# Mutating an antibody Fv against a DUF4258 domain-containing protein

The starting design was an antibody Fv set against a DUF4258 domain-containing protein from Actinomycetota.

Target: MSDTMVGVRVRFTRPARRHRIGKAHAMYVIETVDPVAVSATETADARLVWIGPDDRGIELEVVALDLPDEWLVIHVLPTALRRKR

Starting design: VH: EVQLVQSGAEVKKPGASVKVSCKASGYTFTDYRIHWVRQAPGQGLEWIGGIVIVYGAPKYRQKFQGRVTMTADTSTSTVYMELSSLRSEDTAVYYCARSPTVRGDVSISIVFDVWGQGTLVTVSS VL: DVQVTQSPSSLSASVGDRVTITCRSSQSLRLASGRNYLSWYLHKPGKAPQLLIYEASNRASGVPDRFSGSGSGTDFTLTISSLQPEDFATYYCMQSLQSPYTFGQGTKVEIK

All structures and binding outcomes here were computed, not measured. Residues are numbered sequentially along each chain, without an antibody numbering scheme.

CDR-H3 lay along a target strand, with heavy-chain D105 and S107 making backbone hydrogen bonds to target V10 and V8. Heavy-chain I108, V111 and D113 and light-chain Y54 gathered around target M5. On the target helix, heavy-chain Y55 rested against Y28 and E31, and heavy-chain R33 formed a salt bridge with E31. Target D34 engaged heavy-chain K59 and light-chain S99 and Y101, while CDR-L1 covered target L48 and D66.

## Candidate 1

Heavy-chain D105F + light-chain L31R + A32T came out about level in the prediction and was not kept. F105 retained the backbone bond and added contact with target V10, K23 and M27, while T32 offered its hydroxyl to target D66. However, R31 lost its packing against D66 and light-chain S33 lost a hydrogen bond there, so gains and losses may have cancelled.

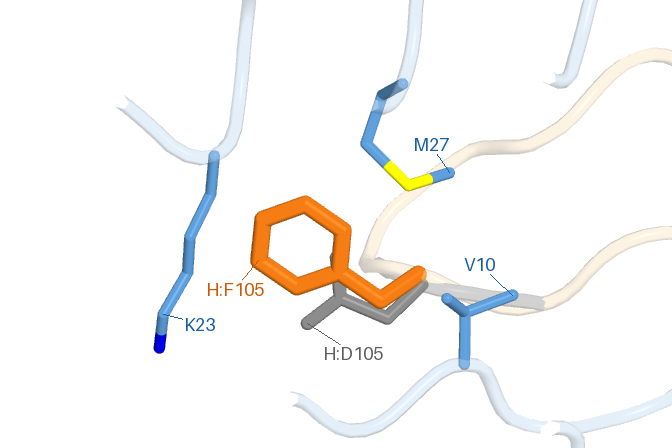
Heavy-chain D105F beside target V10, K23 and M27, with the old side chain gray, the new one orange and target residues blue. These views use one predicted model apiece and draw its polar contacts as dashes; only those that persist from model to model count as bonds in the text.

## Candidate 2

Heavy-chain P100A + I108T + light-chain L31R was predicted to bind about as well as the start, which remained the working design. A100 settled against target M5, and T108 touched target M5 and G7 as isoleucine had. R31 again kept target L48 but left D66.

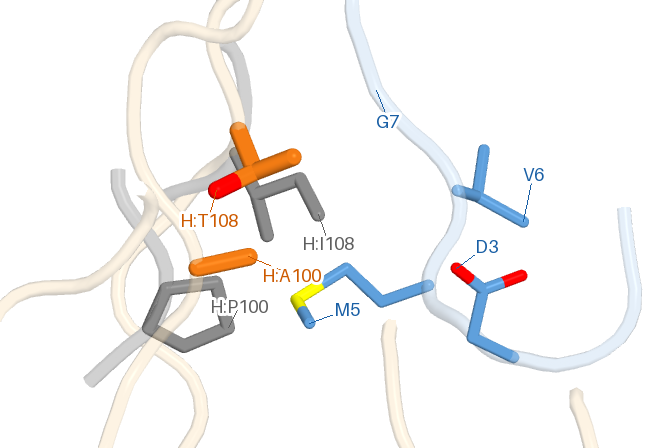
Heavy-chain P100A + I108T near target M5, V6 and G7.

## Candidate 3

Heavy-chain Y55E + light-chain L31F fell far behind in the prediction and was dropped. No reliable pose emerged. Glutamate replaced the ring lying on target Y28 and may have been repelled by target E31, though the bulkier F31 could also have fitted poorly near target L48.

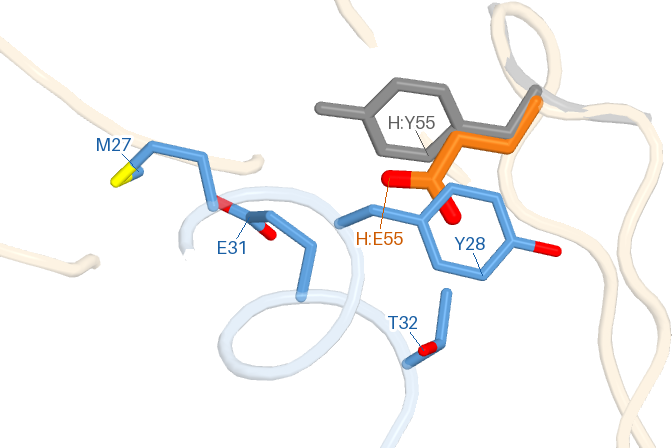
Heavy-chain Y55E laid onto the earlier design's pose, near target Y28 and E31.

## Candidate 4

Heavy-chain V102I + S107K + light-chain A32I left predicted binding essentially unchanged and was not adopted. I102 reproduced valine's contacts. K107 reached target V8 and W71 and formed a salt bridge with E31, and I32 leaned on target A46 and D66. Heavy-chain V52 lost target T32, but the contacts did not clearly explain the lack of gain.

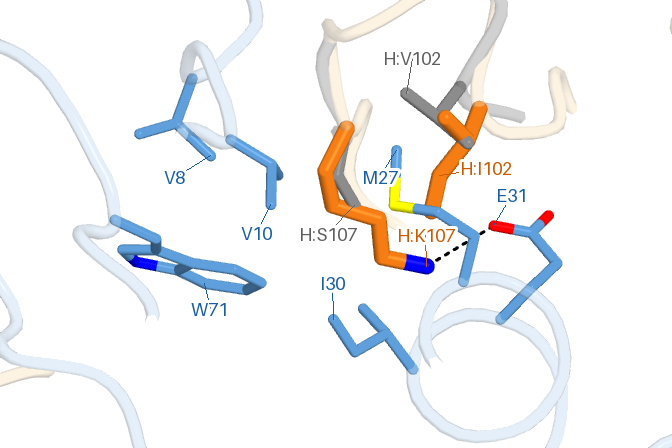
Heavy-chain V102I + S107K among target V8, M27, E31 and W71.

## Candidate 5

Heavy-chain Y55K + A57H was far less likely to bind, by the model, and was discarded. The complex could not be placed with confidence. Both original residues had touched target Y28, and a charged lysine and a larger histidine plausibly suited that aromatic surface less well.

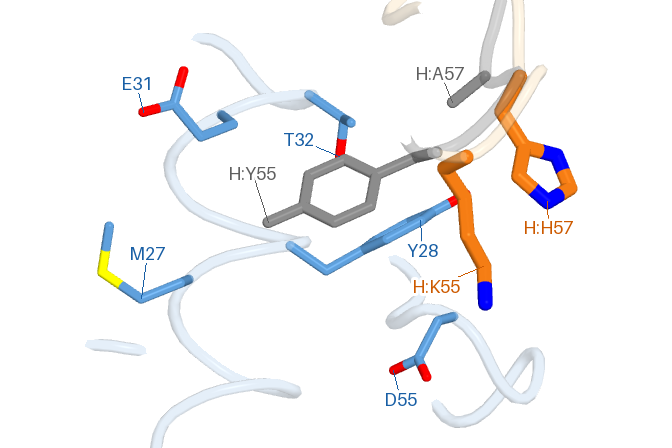
Heavy-chain Y55K + A57H laid onto the earlier design's pose, near target Y28, E31 and T32.

## Candidate 6

Heavy-chain V106Q + D113I was predicted to bind worse and was set aside. V106 had rested on target G7, and D113 on target M5. Without a dependable new pose, the effect of adding a polar amide could not be separated from that of removing a charge at the base of CDR-H3.

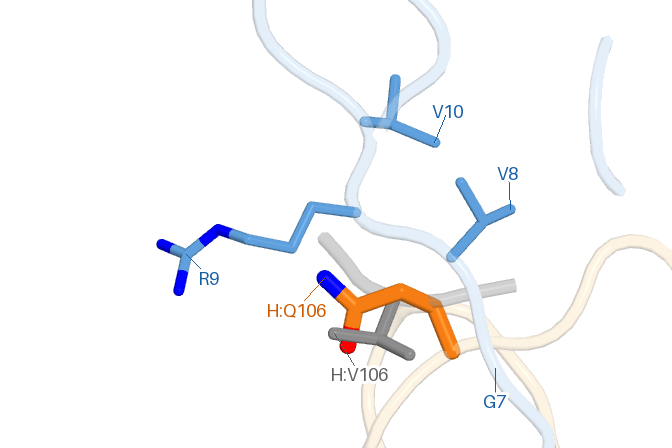
Heavy-chain V106Q beside target G7, V8, R9 and V10.

## Candidate 7

Heavy-chain K59N + light-chain S61R + S99L came out far behind in the prediction, leaving the working design unchanged. Its pose was uncertain. Asparagine lacks the charge that K59 paired with target D34, and leucine lacks the hydroxyl that S99 gave it, so D34 probably lost support. R61 also added bulk where serine had touched target T4.

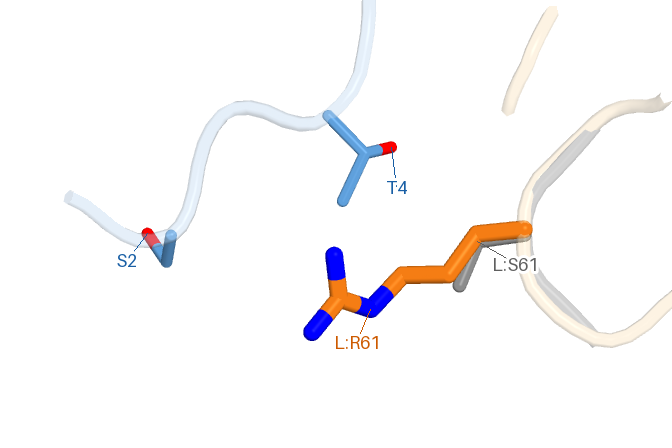
Light-chain S61R laid onto the earlier design's pose, near target S2 and T4.

## Candidate 8

Heavy-chain D105F + S107Y + light-chain A32T was predicted to bind better and became the working design. The backbone pairing survived, and both rings added packing that the small polar residues had lacked: F105 against target F12, K23 and M27, and Y107 against target V8 and W71. T32 touched target A46 and added a side-chain hydrogen bond to D66. Comparison with candidate 1 suggested a role for Y107, although that candidate also differed at light-chain position 31.

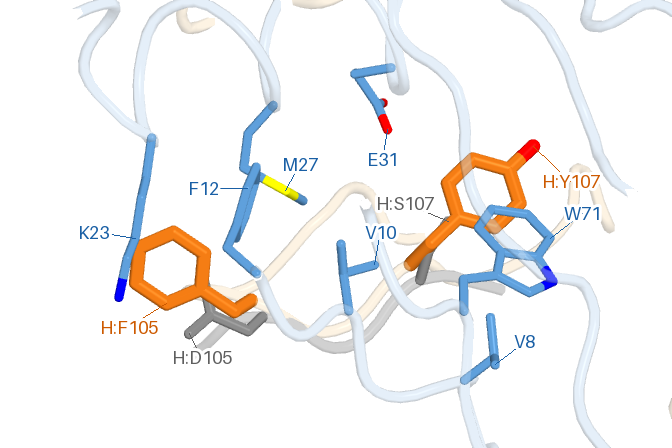
Heavy-chain D105F + S107Y among target V8, F12, K23, M27 and W71.

## Candidate 9

Heavy-chain Y55R + Y107L + light-chain L31I was predicted to bind far worse than the new working design and was rejected. It yielded no trustworthy pose. Removing the rings that met target Y28 and W71 was a plausible cause, though I31 also changed the shape presented to target L48.

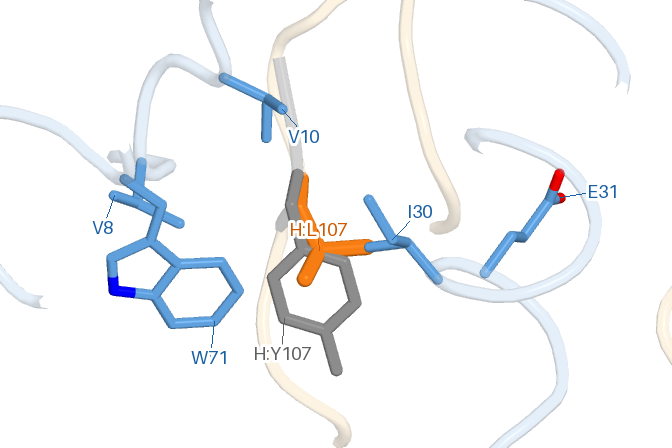
Heavy-chain Y107L near target V8, E31 and W71.

## Candidate 10

Heavy-chain T101S + light-chain L31R came out ahead in the prediction, and both mutations were carried forward. S101 gave up threonine's hydrogen bond to target E31. R31 kept target L48 but lost leucine's contact with D66 and W71, and heavy-chain V102 left target M27. These losses did not explain the improvement, and neither mutation could be credited alone.

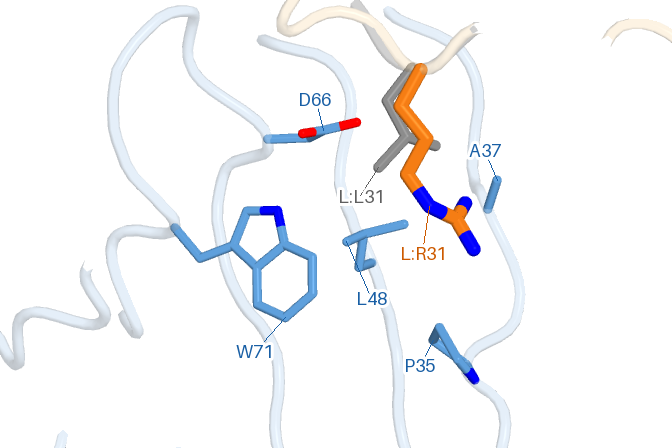
Light-chain L31R near target L48, D66 and W71.

## Candidate 11

By the model, heavy-chain D113M + light-chain E55M was far less likely to bind, so it was dropped. M113 held target M5 but lost M1, and M55 lost glutamate's marginal contact with target V6. CDR-L1 also rearranged, with light-chain S33 gaining bonds to target D66 and light-chain R35 losing its bond to V6. The acidic residues may have helped organize the loops around the target's N-terminal segment.

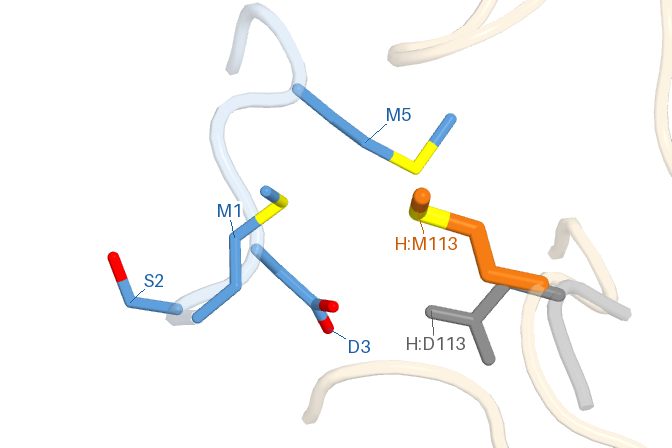
Heavy-chain D113M beside target M1 and M5.

## Candidate 12

Heavy-chain F105L + light-chain R31T finished far behind in the prediction and was not kept. L105 preserved the backbone bond and still met target K23 and M27, but no longer reached F12. T31 lost target L48 and only grazed D66. Both shorter side chains may have left hydrophobic surface uncovered.

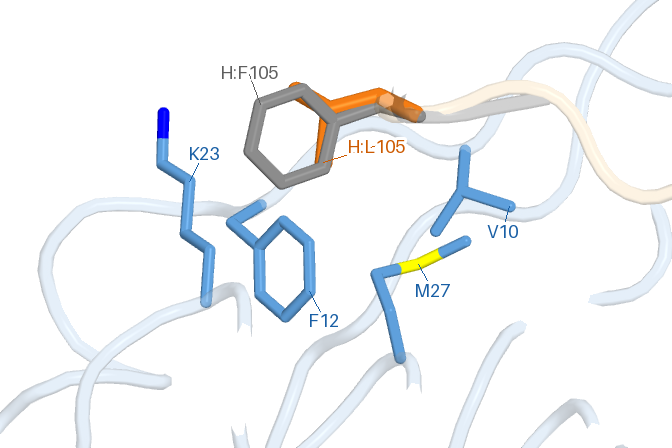
Heavy-chain F105L near target V10, F12, K23 and M27.

## Candidate 13

Heavy-chain V52N + R103P + F105S was predicted to bind worse and was discarded. N52 gained a hydrogen bond to target E31, but S105 lost both the ring's packing and the backbone bond to target V10. Heavy-chain Y55 shifted from target Y28 and E31 to A24 and M27. R103 had scarcely met the target, so proline may have acted by reshaping the loop.

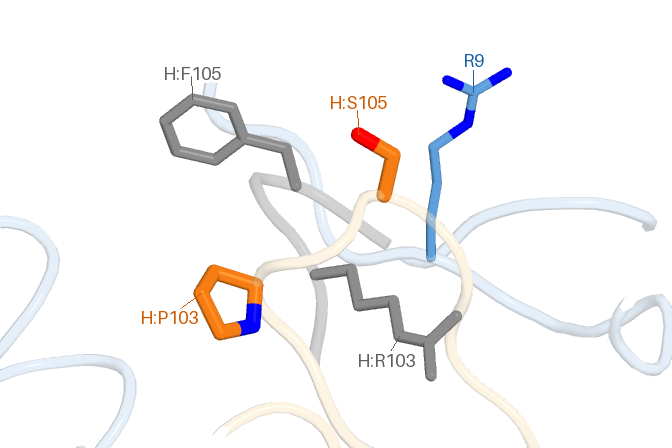
Heavy-chain R103P + F105S near target R9, with the old binder laid onto the new pose.

## Candidate 14

The prediction put heavy-chain V111Q + light-chain Y101D far behind, and the working design stood. Q111 lost valine's contact with target M5, and light-chain Y54 came away from it too, suggesting that a polar amide disturbed this hydrophobic cluster. D101 made no stable contact and may have been repelled by target D34, which tyrosine had brushed.

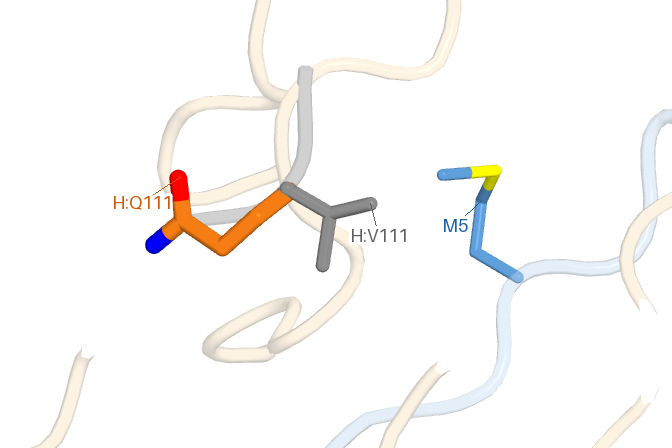
Heavy-chain V111Q beside target M5.

## Candidate 15

Heavy-chain R103K + Y107L was less likely to bind, by the model, and was set aside. K103 lost a faint contact with target S2. L107 kept the backbone bond to target V8 and the contact with W71, and also touched E31. The contacts gave no clear explanation, though a ring may fit against tryptophan better than leucine does.

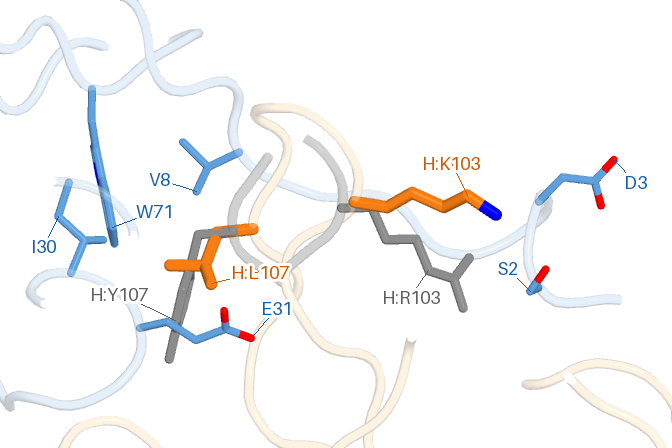
Heavy-chain R103K + Y107L near target S2, V8, E31 and W71.

## Candidate 16

Heavy-chain G104F + light-chain Y54F + Y101R was predicted to bind far worse and was rejected. F54 still lay against target M5. R101 formed a salt bridge with target D34, but light-chain S99 lost a hydrogen bond there. F104 found no lasting contact where glycine had skimmed target M27, and may have constrained the loop.

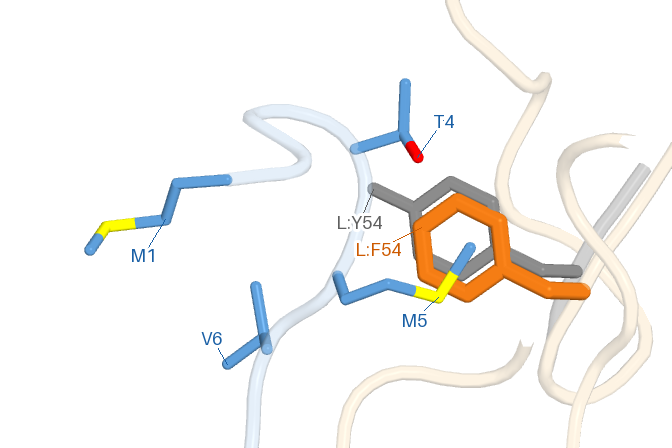
Light-chain Y54F near target M1, T4, M5 and V6.

## Candidate 17

Heavy-chain K59A + light-chain S33R came out behind in the prediction and was not adopted. A59 gave up the salt bridge to target D34. R33 touched target P68 as serine had, while light-chain T32 and R35 lost hydrogen bonds to target D66 and G7, respectively. Either site could have accounted for the decline.

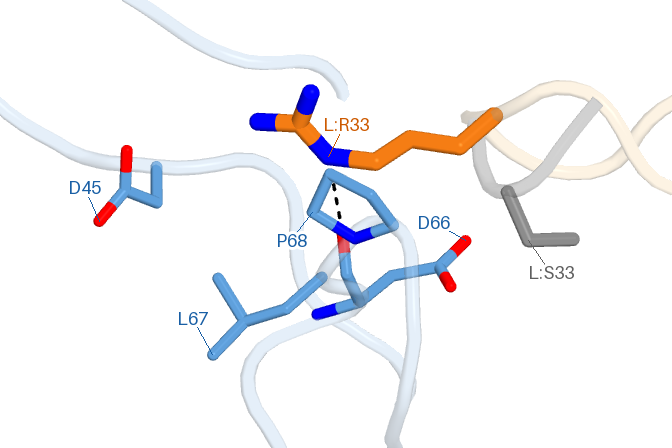
Light-chain S33R near target D66, L67 and P68.

## Candidate 18

Heavy-chain Y107S + light-chain T32A, which restored two starting residues, was predicted to bind worse and was dropped. S107 kept the backbone bond, touched target W71 and hydrogen-bonded to E31, but offered less surface than tyrosine. A32 retained only its backbone bond to target D66. This supported Y107 and T32 as a pair without separating their effects.

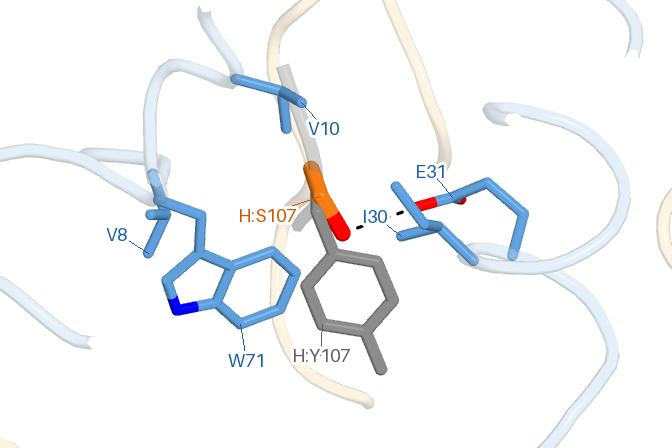
Heavy-chain Y107S near target V8, E31 and W71.

## The final design

Candidate 10 was the best overall, carrying heavy-chain T101S + D105F + S107Y and light-chain L31R + A32T. It was predicted to bind far better than the start, with moderate confidence in the modelled interface.

Final design: VH: EVQLVQSGAEVKKPGASVKVSCKASGYTFTDYRIHWVRQAPGQGLEWIGGIVIVYGAPKYRQKFQGRVTMTADTSTSTVYMELSSLRSEDTAVYYCARSPSVRGFVYISIVFDVWGQGTLVTVSS VL: DVQVTQSPSSLSASVGDRVTITCRSSQSLRRTSGRNYLSWYLHKPGKAPQLLIYEASNRASGVPDRFSGSGSGTDFTLTISSLQPEDFATYYCMQSLQSPYTFGQGTKVEIK

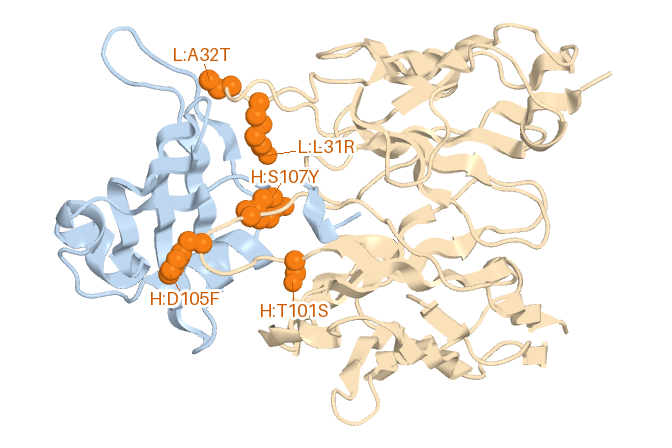
The whole final complex, with the target pale blue, the binder pale orange and side chains that differ from the start as orange spheres.

## What this target wants from a binder

The predictions favored a CDR-H3 that paired its backbone with target V8 and V10 and carried aromatic side chains: heavy-chain F105 toward target F12, K23 and M27, and heavy-chain Y107 toward W71. They also favored keeping heavy-chain Y55 on target Y28, and heavy-chain V111 and D113 and light-chain Y54 around target M5.

The target's acidic residues were best matched by basic or hydroxyl partners: heavy-chain R33 for E31, heavy-chain K59 and light-chain S99 for D34, and light-chain T32 for D66. Light-chain position 31 covered target L48 as either leucine or arginine.

Candidates fell behind in the prediction when they put a charge at heavy-chain position 55, shrank the CDR-H3 rings, disturbed the cluster around target M5 or removed partners of target D34. An added salt bridge did not ensure a gain. Because mutations always came in groups, these preferences for individual positions remain inferences.